The target was an ABM domain-containing protein from Gammaproteobacteria.

Target sequence: MICVIATIKAKTDQRQALLVCIQDNLSNVHAEVGCVEYQPMVDTESSLGAQELDEDAVVMVEKWETMSDLNAHSVAPHMLDYREKVKDIVESVSLKVLTTA

Starting antibody Fv, with heavy chain (HC) and light chain (LC) each numbered sequentially: VH: QVQLVQSGGEVKKPGASVKVSCKASGYTSDTAVTSWVRQAPGQGLEWMGWILAYLDLTNYEQKFQGRVTMTTDTSTGTAYMELRSLTSDDTAVYYCARVGTSSSSSSSGNAFAVWGQGTTVTVSS VL: DIQLTQSPDSLAVSLGERATINCKSSQSLLNPVYKKDSLAWYQQKPGQPPKLLIYWASTRFSGVPDRFSGSGSGTDFTLTISSLQAEDVAVYYCQQSLEVPYTFGGGTKVDIK

The two are predicted to dock like this:
Amino acid sequence: MICVIATIKAKTDQRQALLVCIQDNLSNVHAEVGCVEYQPMVDTESSLGAQELDEDAVVMVEKWETMSDLNAHSVAPHMLDYREKVKDIVESVSLKVLTTA
Amino acid sequence: QVQLVQSGGEVKKPGASVKVSCKASGYTSDTAVTSWVRQAPGQGLEWMGWILAYLDLTNYEQKFQGRVTMTTDTSTGTAYMELRSLTSDDTAVYYCARVGTSSSSSSSGNAFAVWGQGTTVTVSS
Amino acid sequence: DIQLTQSPDSLAVSLGERATINCKSSQSLLNPVYKKDSLAWYQQKPGQPPKLLIYWASTRFSGVPDRFSGSGSGTDFTLTISSLQAEDVAVYYCQQSLEVPYTFGGGTKVDIK
């Protein structure tokens, strides 16, 4: 089981456009071999003072059965097409690739 | 229309390293996947690995794991493949290739729509 | 790893006649997202890089003449040249891109009889 936390920072005022592109691609990703979870998330209000907020960020919460499945996902045709669609509205991407401790 | 231009041929001694470049002319993008494929004289095609510049993610065929390093310079649109500890079995033509996407060329799935001209590497004593 | 077996290793065909090349995969090449087989065909002439002819098993790449067609599904695939021309003398390769390592068939040399 591989967990991925991908923080995708949109350019100013582009987060909603980014979310539309991600949402349009969800059924494709969910159909991939080994996709257990693939969910776009955004900040929600809380009383936790240590919370870090970024109104331009979408956080992808992902689970993949194997590292091979995650690598295949990274170069899948629908992912290459998606990245071309969003290239001018994404500022940066950071990744955490995780397993159970 | 993307064209891939590779560095010139090289003659190397066993134990040396070679670094082949592959520069994209025309439209360039860090979302591209560049594969490297080699062909020994009179032999078929052998996939070596790919690099996804967007995530700086590599995947190497197992026989090259530990001897190959693939990198990119996104500011120039240039991919590099370095193969170390050369032997005569590494004598081949080395190609870079890219998958076609809907925004830069005709979509090709993961098939290699664009190829470099090839770089001949000769390993001899 | 997915193995691809091409047959025949070579063939000679008279000008204007049909050439048929087969590729068999050790496992299904069906892409579950696109519902298409992740199989490509390439043409390679001496001293040149390969050129993409067919992808998704049967989709002709832009600029490829109509005499080239791909067919088959699952594990059994065919490249057909309906009327062989002099410029079609080459080696032809199938390739799977369903999963790494990406693999090629051993090649089929096509000559004029």

All structures and all shifts in binding described here were computed, not measured.

## Mutant 1: LC Y34L

Swapping in LC Y34L was predicted to make the antibody a stronger binder than the starting design. In CDR-L1, Tyr34 had rested against Pro77 and His78 of a target helix and formed a hydrogen bond to the His78 backbone. Leucine kept only the contact with Pro77.

The lost contacts did not explain the gain. One possibility was that a smaller, nonpolar side chain sat more comfortably beside the proline ring, and that the hydrogen bond had been worth little. This mutant became the incumbent, the design to beat.

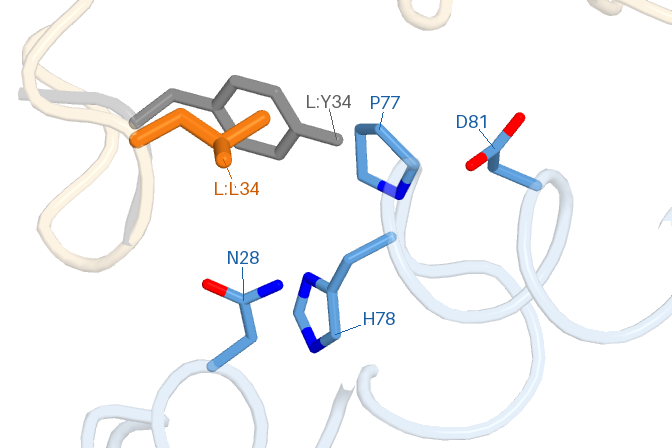
LC Y34L is shown near target Asn28, Pro77, His78 and Asp81, with the old side chain in gray, the new one in orange and target residues in blue. In every panel, a dashed line is a polar contact in that particular model; some don't hold up in repeat predictions, and the text doesn't count them.

## Mutant 2: HC Y54F + HC F112M

The HC Y54F + HC F112M mutant appeared, in the models, to bind more strongly than the incumbent. Tyr54 in CDR-H2 had lain against the target's helical Arg83 and against Val93 on a strand, and phenylalanine preserved both contacts. Position 112 in CDR-H3 had no consistent contact with the target as either phenylalanine or methionine.

Removing a hydroxyl may have suited the nonpolar surface of Val93 and the arginine's carbon chain, while Met112 may have acted within the antibody. Neither could be credited alone, and both were carried forward.

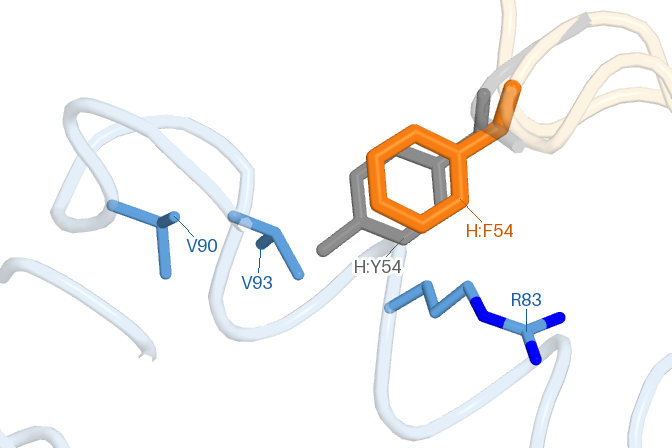
HC Y54F is shown with target Arg83, Val90 and Val93.

## Mutant 3: LC V100L

For LC V100L, the predicted direction of binding was downward. Neither valine nor leucine at this CDR-L3 position engaged the target consistently, but elsewhere HC Phe54 lost its contact with target Arg83. The longer side chain may have shifted the pose without finding a partner of its own. The incumbent kept Val100.

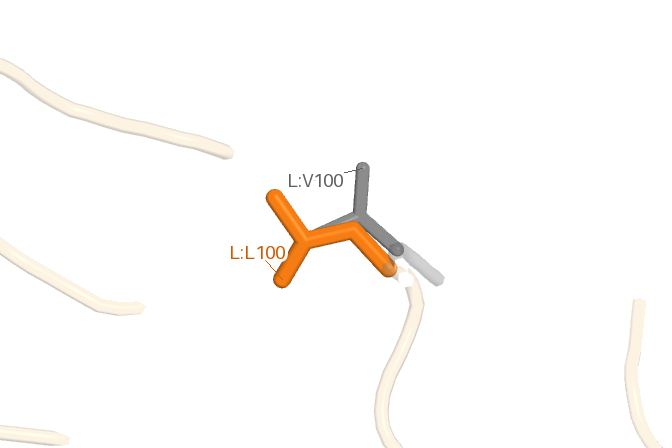
LC V100L is shown with no target residue near enough to be drawn.

## Mutant 4: HC L55S + LC N31G

Against the incumbent, HC L55S + LC N31G lost heavily on predicted affinity. Leu55 in CDR-H2 had only grazed target Ser74, Arg83 and Leu95, and Asn31 in CDR-L1 had just reached target Pro77. Neither replacement held any contact.

The damage spread further. HC Leu52 came away from target Val75, HC Asn110 lost its hydrogen bond to the Val75 backbone, and LC Trp56 left target Pro77. Serine removed nonpolar bulk and glycine allowed more backbone freedom, so either might have unsettled the loops around this patch. Both changes were dropped.

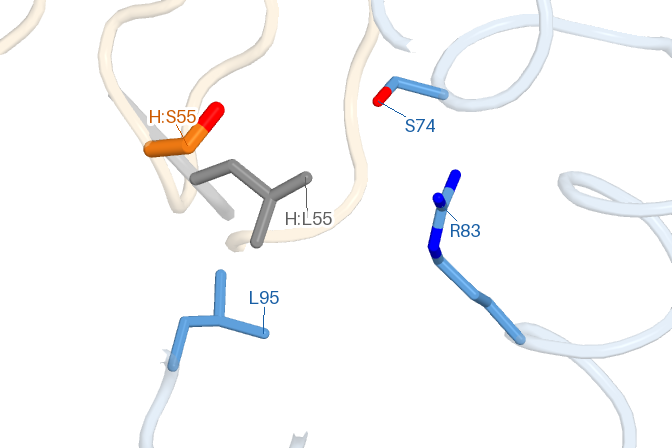
HC L55S is shown with target Ser74, Arg83 and Leu95.

## Mutant 5: LC L34D

LC L34D was predicted to reduce binding. The incumbent's Leu34 lightly touched target Asn28 and Pro77, whereas aspartate retained only a faint contact with Pro77. A carboxylate is costly to strip of water, and a proline ring offers it no hydrogen bond in return, which may have accounted for the loss. Leucine stayed.

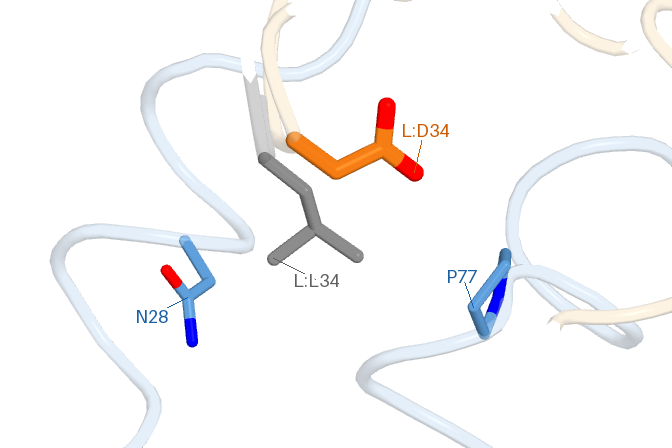
LC L34D is shown with target Asn28 and Pro77.

## Mutant 6: HC T31I

The HC T31I change left computed affinity about where it was. Thr31 in CDR-H1 had leaned on target Arg83 and formed a hydrogen bond with Glu84. Isoleucine gave up that bond but lay against Arg83, Glu84 and Lys87 along the same helix. These charged residues have nonpolar stems, so broader packing plausibly offset the lost polar interaction. The incumbent retained threonine.

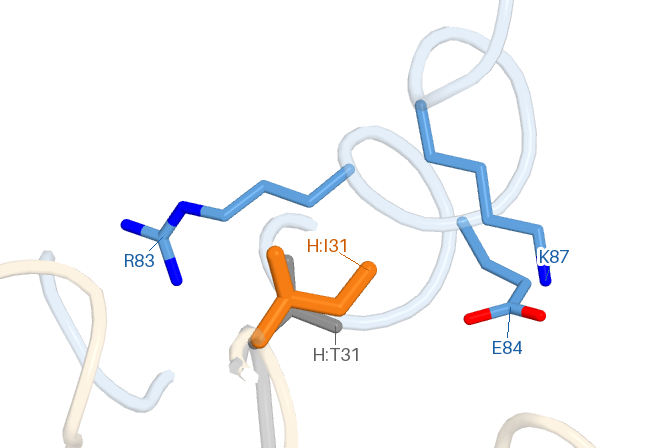
HC T31I is shown with target Arg83, Glu84 and Lys87.

## Mutant 7: HC V33N + HC N59R

Introducing HC V33N + HC N59R gave a far weaker predicted binder. Val33 in CDR-H1 had sat against target Leu80, while Asn59 in CDR-H2 had no lasting target contact. The mutant could not be placed reliably on the target, so its contacts could not be read.

A polar amide facing Leu80 could have been the problem, as could a long, charged arginine where a small residue had been. The pair did not separate these explanations, and neither change was kept.

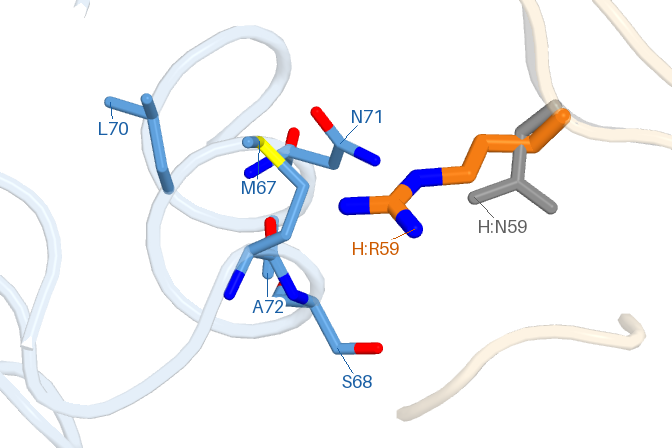
HC N59R is shown with the mutant overlaid on the earlier design's pose, near target Met67, Ser68, Leu70, Asn71 and Ala72.

## Mutant 8: HC S102N

The HC S102N mutant seemed, by prediction, to bind about as strongly as the incumbent. Ser102 in CDR-H3 had made only glancing contact with target Asp81 and Glu84, and asparagine made none that persisted. This suggested that the serine side chain contributed little. The change was not adopted.

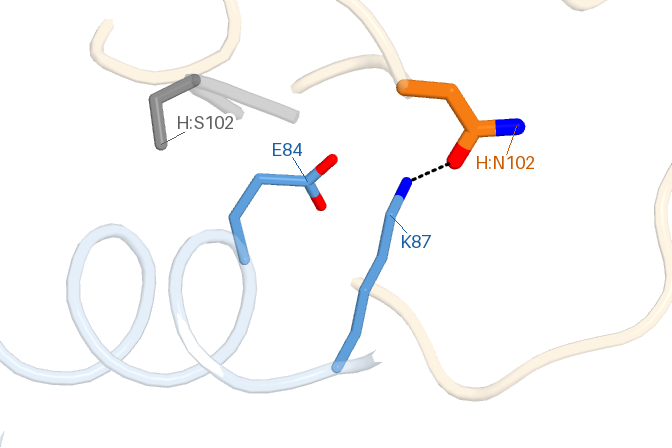
HC S102N is shown with the old binder overlaid on the new pose, near target Glu84 and Lys87.

## Mutant 9: HC N59R + LC V33A

With HC N59R + LC V33A, predicted binding went sharply downward. LC Val33 in CDR-L1 had nestled among target Asn28, Ala31, Glu32 and His78, while HC Asn59 had no regular partner on the target. Again, no trustworthy pose emerged.

Alanine would be expected to fill the valine's niche less well. However, HC N59R had also been present in mutant 7, which made the arginine a common suspect, although it had not been tested alone. The incumbent stood.

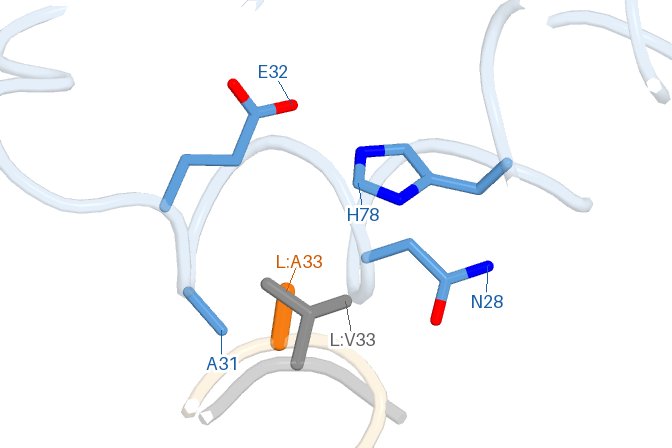
LC V33A is shown with target Asn28, Ala31, Glu32 and His78.

## Mutant 10: HC N59D + LC L34F

HC N59D + LC L34F lost to the incumbent on predicted affinity. HC Asp59, like asparagine, had no stable target contact. LC Phe34 pressed against target Pro77 and His78, where leucine had only skimmed Asn28 and Pro77. Elsewhere, HC Ser107 gained contact with Pro77, but LC Trp56 lost it, and HC Leu57 parted from target Asn71.

The ring may have gained local packing at the expense of the wider fit, consistent with leucine's earlier advantage over tyrosine. The new charge at HC position 59 could also have been responsible. Both changes were discarded.

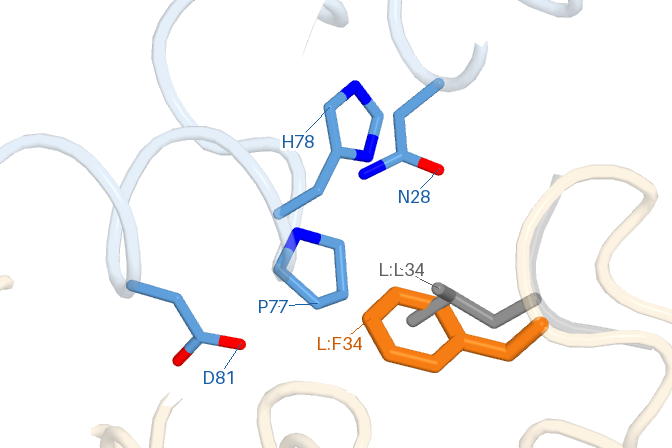
LC L34F is shown with target Asn28, Pro77, His78 and Asp81.

## Mutant 11: HC S29D

The prediction for HC S29D was essentially no effect on binding. Ser29 in CDR-H1 had brushed target Glu84, and aspartate put a negative charge close to that glutamate. The expected repulsion did not show in the outcome, perhaps because water screened it or nearby target Lys87 compensated. Serine was retained.

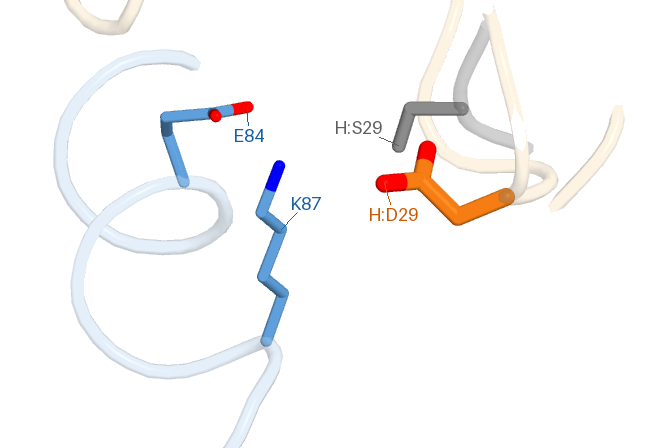
HC S29D is shown with target Glu84 and Lys87.

## Mutant 12: HC F54I

The HC F54I change largely spared predicted affinity. Phenylalanine had covered target Arg83 and Val93, whereas isoleucine made only slight contact with Arg83. Binding apparently did not depend on an aromatic ring here, though the contacts did not reveal what made up for the lost packing. Phe54 remained in the incumbent.

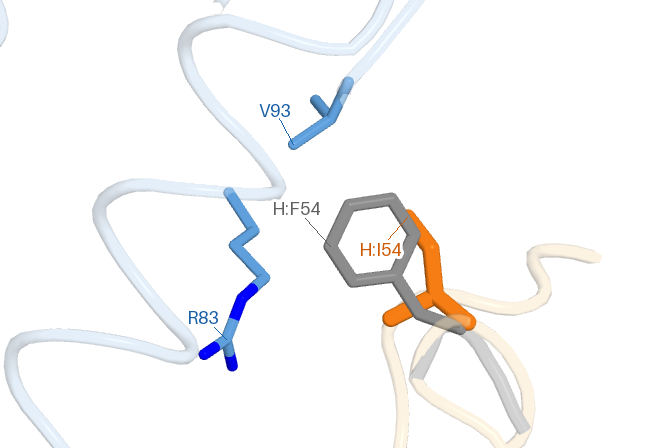
HC F54I is shown with target Arg83 and Val93.

## Mutant 13: HC V99N + LC P101T

Swapping in HC V99N + LC P101T produced a stronger predicted binder. HC position 99 in CDR-H3 only grazed target Leu80, whether as valine or asparagine. LC position 101 in CDR-L3 had no sustained target contact before or after. The new contact came next door, where LC Val100 settled against the target's helical Ala72.

Replacing proline may have freed CDR-L3 to approach the helix, or Asn99 may have reshaped CDR-H3. Either effect would have been indirect, and the two could not be separated. Both changes entered the incumbent.

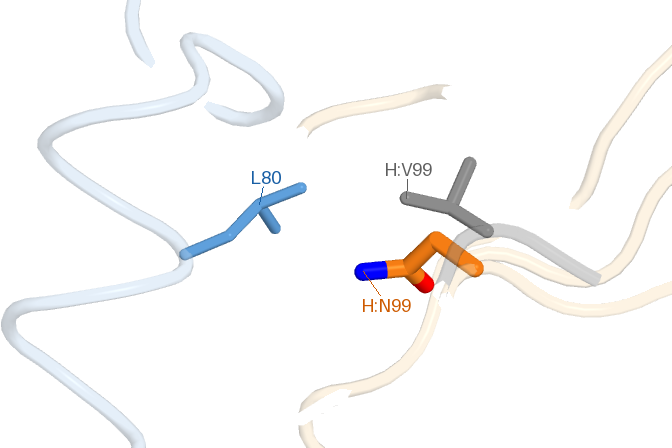
HC V99N is shown with target Leu80.

## Mutant 14: HC S108T + LC V100L

The HC S108T + LC V100L mutant was modelled as binding more strongly than the incumbent. HC position 108 in CDR-H3 stayed without a consistent target contact. LC Leu100 kept the valine's contact with target Ala72 and extended it to Asn71, while HC Ser107 gained a hydrogen bond to target Asp81.

LC V100L had lowered predicted binding in mutant 3, when position 100 did not engage the target. With the loop now in contact, the extra length may have become useful. Thr108 might also have helped by orienting Ser107, so the credit belonged to the pair, and both were kept.

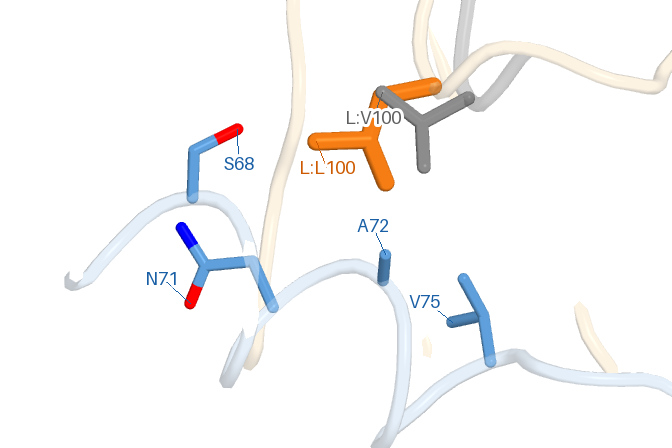
LC V100L is shown with target Ser68, Asn71, Ala72 and Val75.

## Mutant 15: HC Y27S + HC F54I

For HC Y27S + HC F54I, predicted binding moved in neither direction to any clear degree. Tyr27 in CDR-H1 had only just reached target Lys87, and serine lost that contact. Ile54 lay against target Arg83 but gave up Val93, and HC Val33 lost contact with target Val75.

The result agreed with mutant 12 and suggested that neither aromatic ring was essential. The incumbent was unchanged.

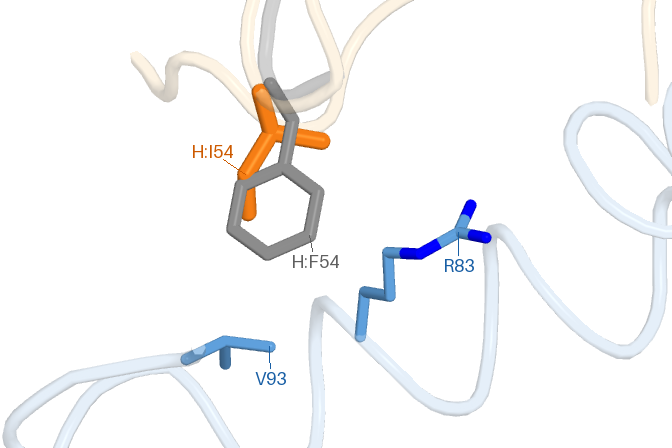
HC F54I is shown with target Arg83 and Val93.

## Mutant 16: LC L100W

Against the incumbent, LC L100W lost on predicted affinity. Leucine had contacted target Asn71 and Ala72, but tryptophan held only Asn71. Elsewhere, HC Val33 lost contact with target Val75, HC Leu57 with target Asn71, and HC Asn110 with target Pro77. The indole was probably too bulky to lie along this helix without displacing the heavy chain. Leucine was kept.

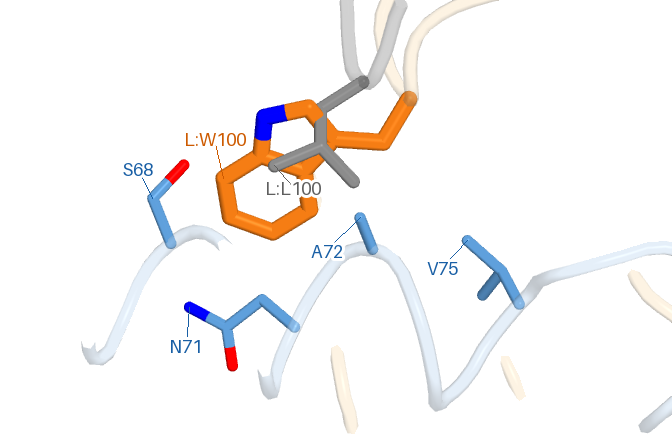
LC L100W is shown with target Ser68, Asn71, Ala72 and Val75.

## The final design and what the target favored

The best design was mutant 14, which carried HC Y54F + V99N + S108T + F112M and LC Y34L + V100L + P101T. Its predicted binding was far better than that of the starting design, and its interface was modelled with confidence.

Final sequence: VH: QVQLVQSGGEVKKPGASVKVSCKASGYTSDTAVTSWVRQAPGQGLEWMGWILAFLDLTNYEQKFQGRVTMTTDTSTGTAYMELRSLTSDDTAVYYCARNGTSSSSSSTGNAMAVWGQGTTVTVSS VL: DIQLTQSPDSLAVSLGERATINCKSSQSLLNPVLKKDSLAWYQQKPGQPPKLLIYWASTRFSGVPDRFSGSGSGTDFTLTISSLQAEDVAVYYCQQSLELTYTFGGGTKVDIK

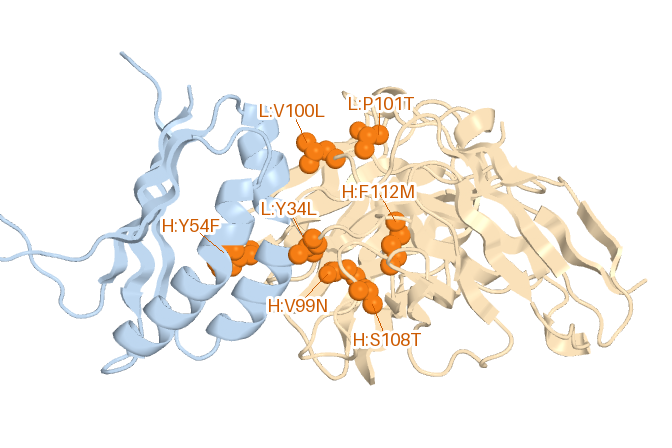
The whole final complex is shown with the target in pale blue, the binder in pale orange and the side chains that differ from the start as orange spheres.

The predictions favored nonpolar cover for the target's helical Val75, Pro77 and Leu80. HC Val33, Trp50 and Leu52 gathered around Val75, with Val33 also reaching Leu80, while LC Trp56 lay against Pro77. HC Asn110 contacted Pro77 and formed a hydrogen bond to the Val75 backbone. Contacts with this patch were lost in several of the weaker mutants.

Around it, the models favored medium-sized aliphatic side chains: leucine at LC position 34, valine at LC position 33 among target Asn28, Ala31, Glu32 and His78, and leucines at HC position 57 and LC position 100 along target Asn71 and Ala72. Leu100 was favored only in the later background, alongside HC Thr108. HC position 54, facing target Arg83, accepted either phenylalanine or isoleucine.

Small hydroxyl-bearing residues served the target's charged stretch, with HC Ser29, Thr31 and Ser103 hydrogen-bonded to Glu84, Ser103 also to Lys87, and Ser107 to Asp81. This region tolerated the substitutions tried at HC positions 29, 31 and 102 without a predicted gain.

The predictions argued against aspartate or a return to tyrosine at LC position 34, and against tryptophan at LC position 100. On evidence from paired changes only, they also discouraged a charge at HC position 59, phenylalanine at LC position 34, asparagine at HC position 33, and trimming HC Leu55, LC Asn31 or LC Val33.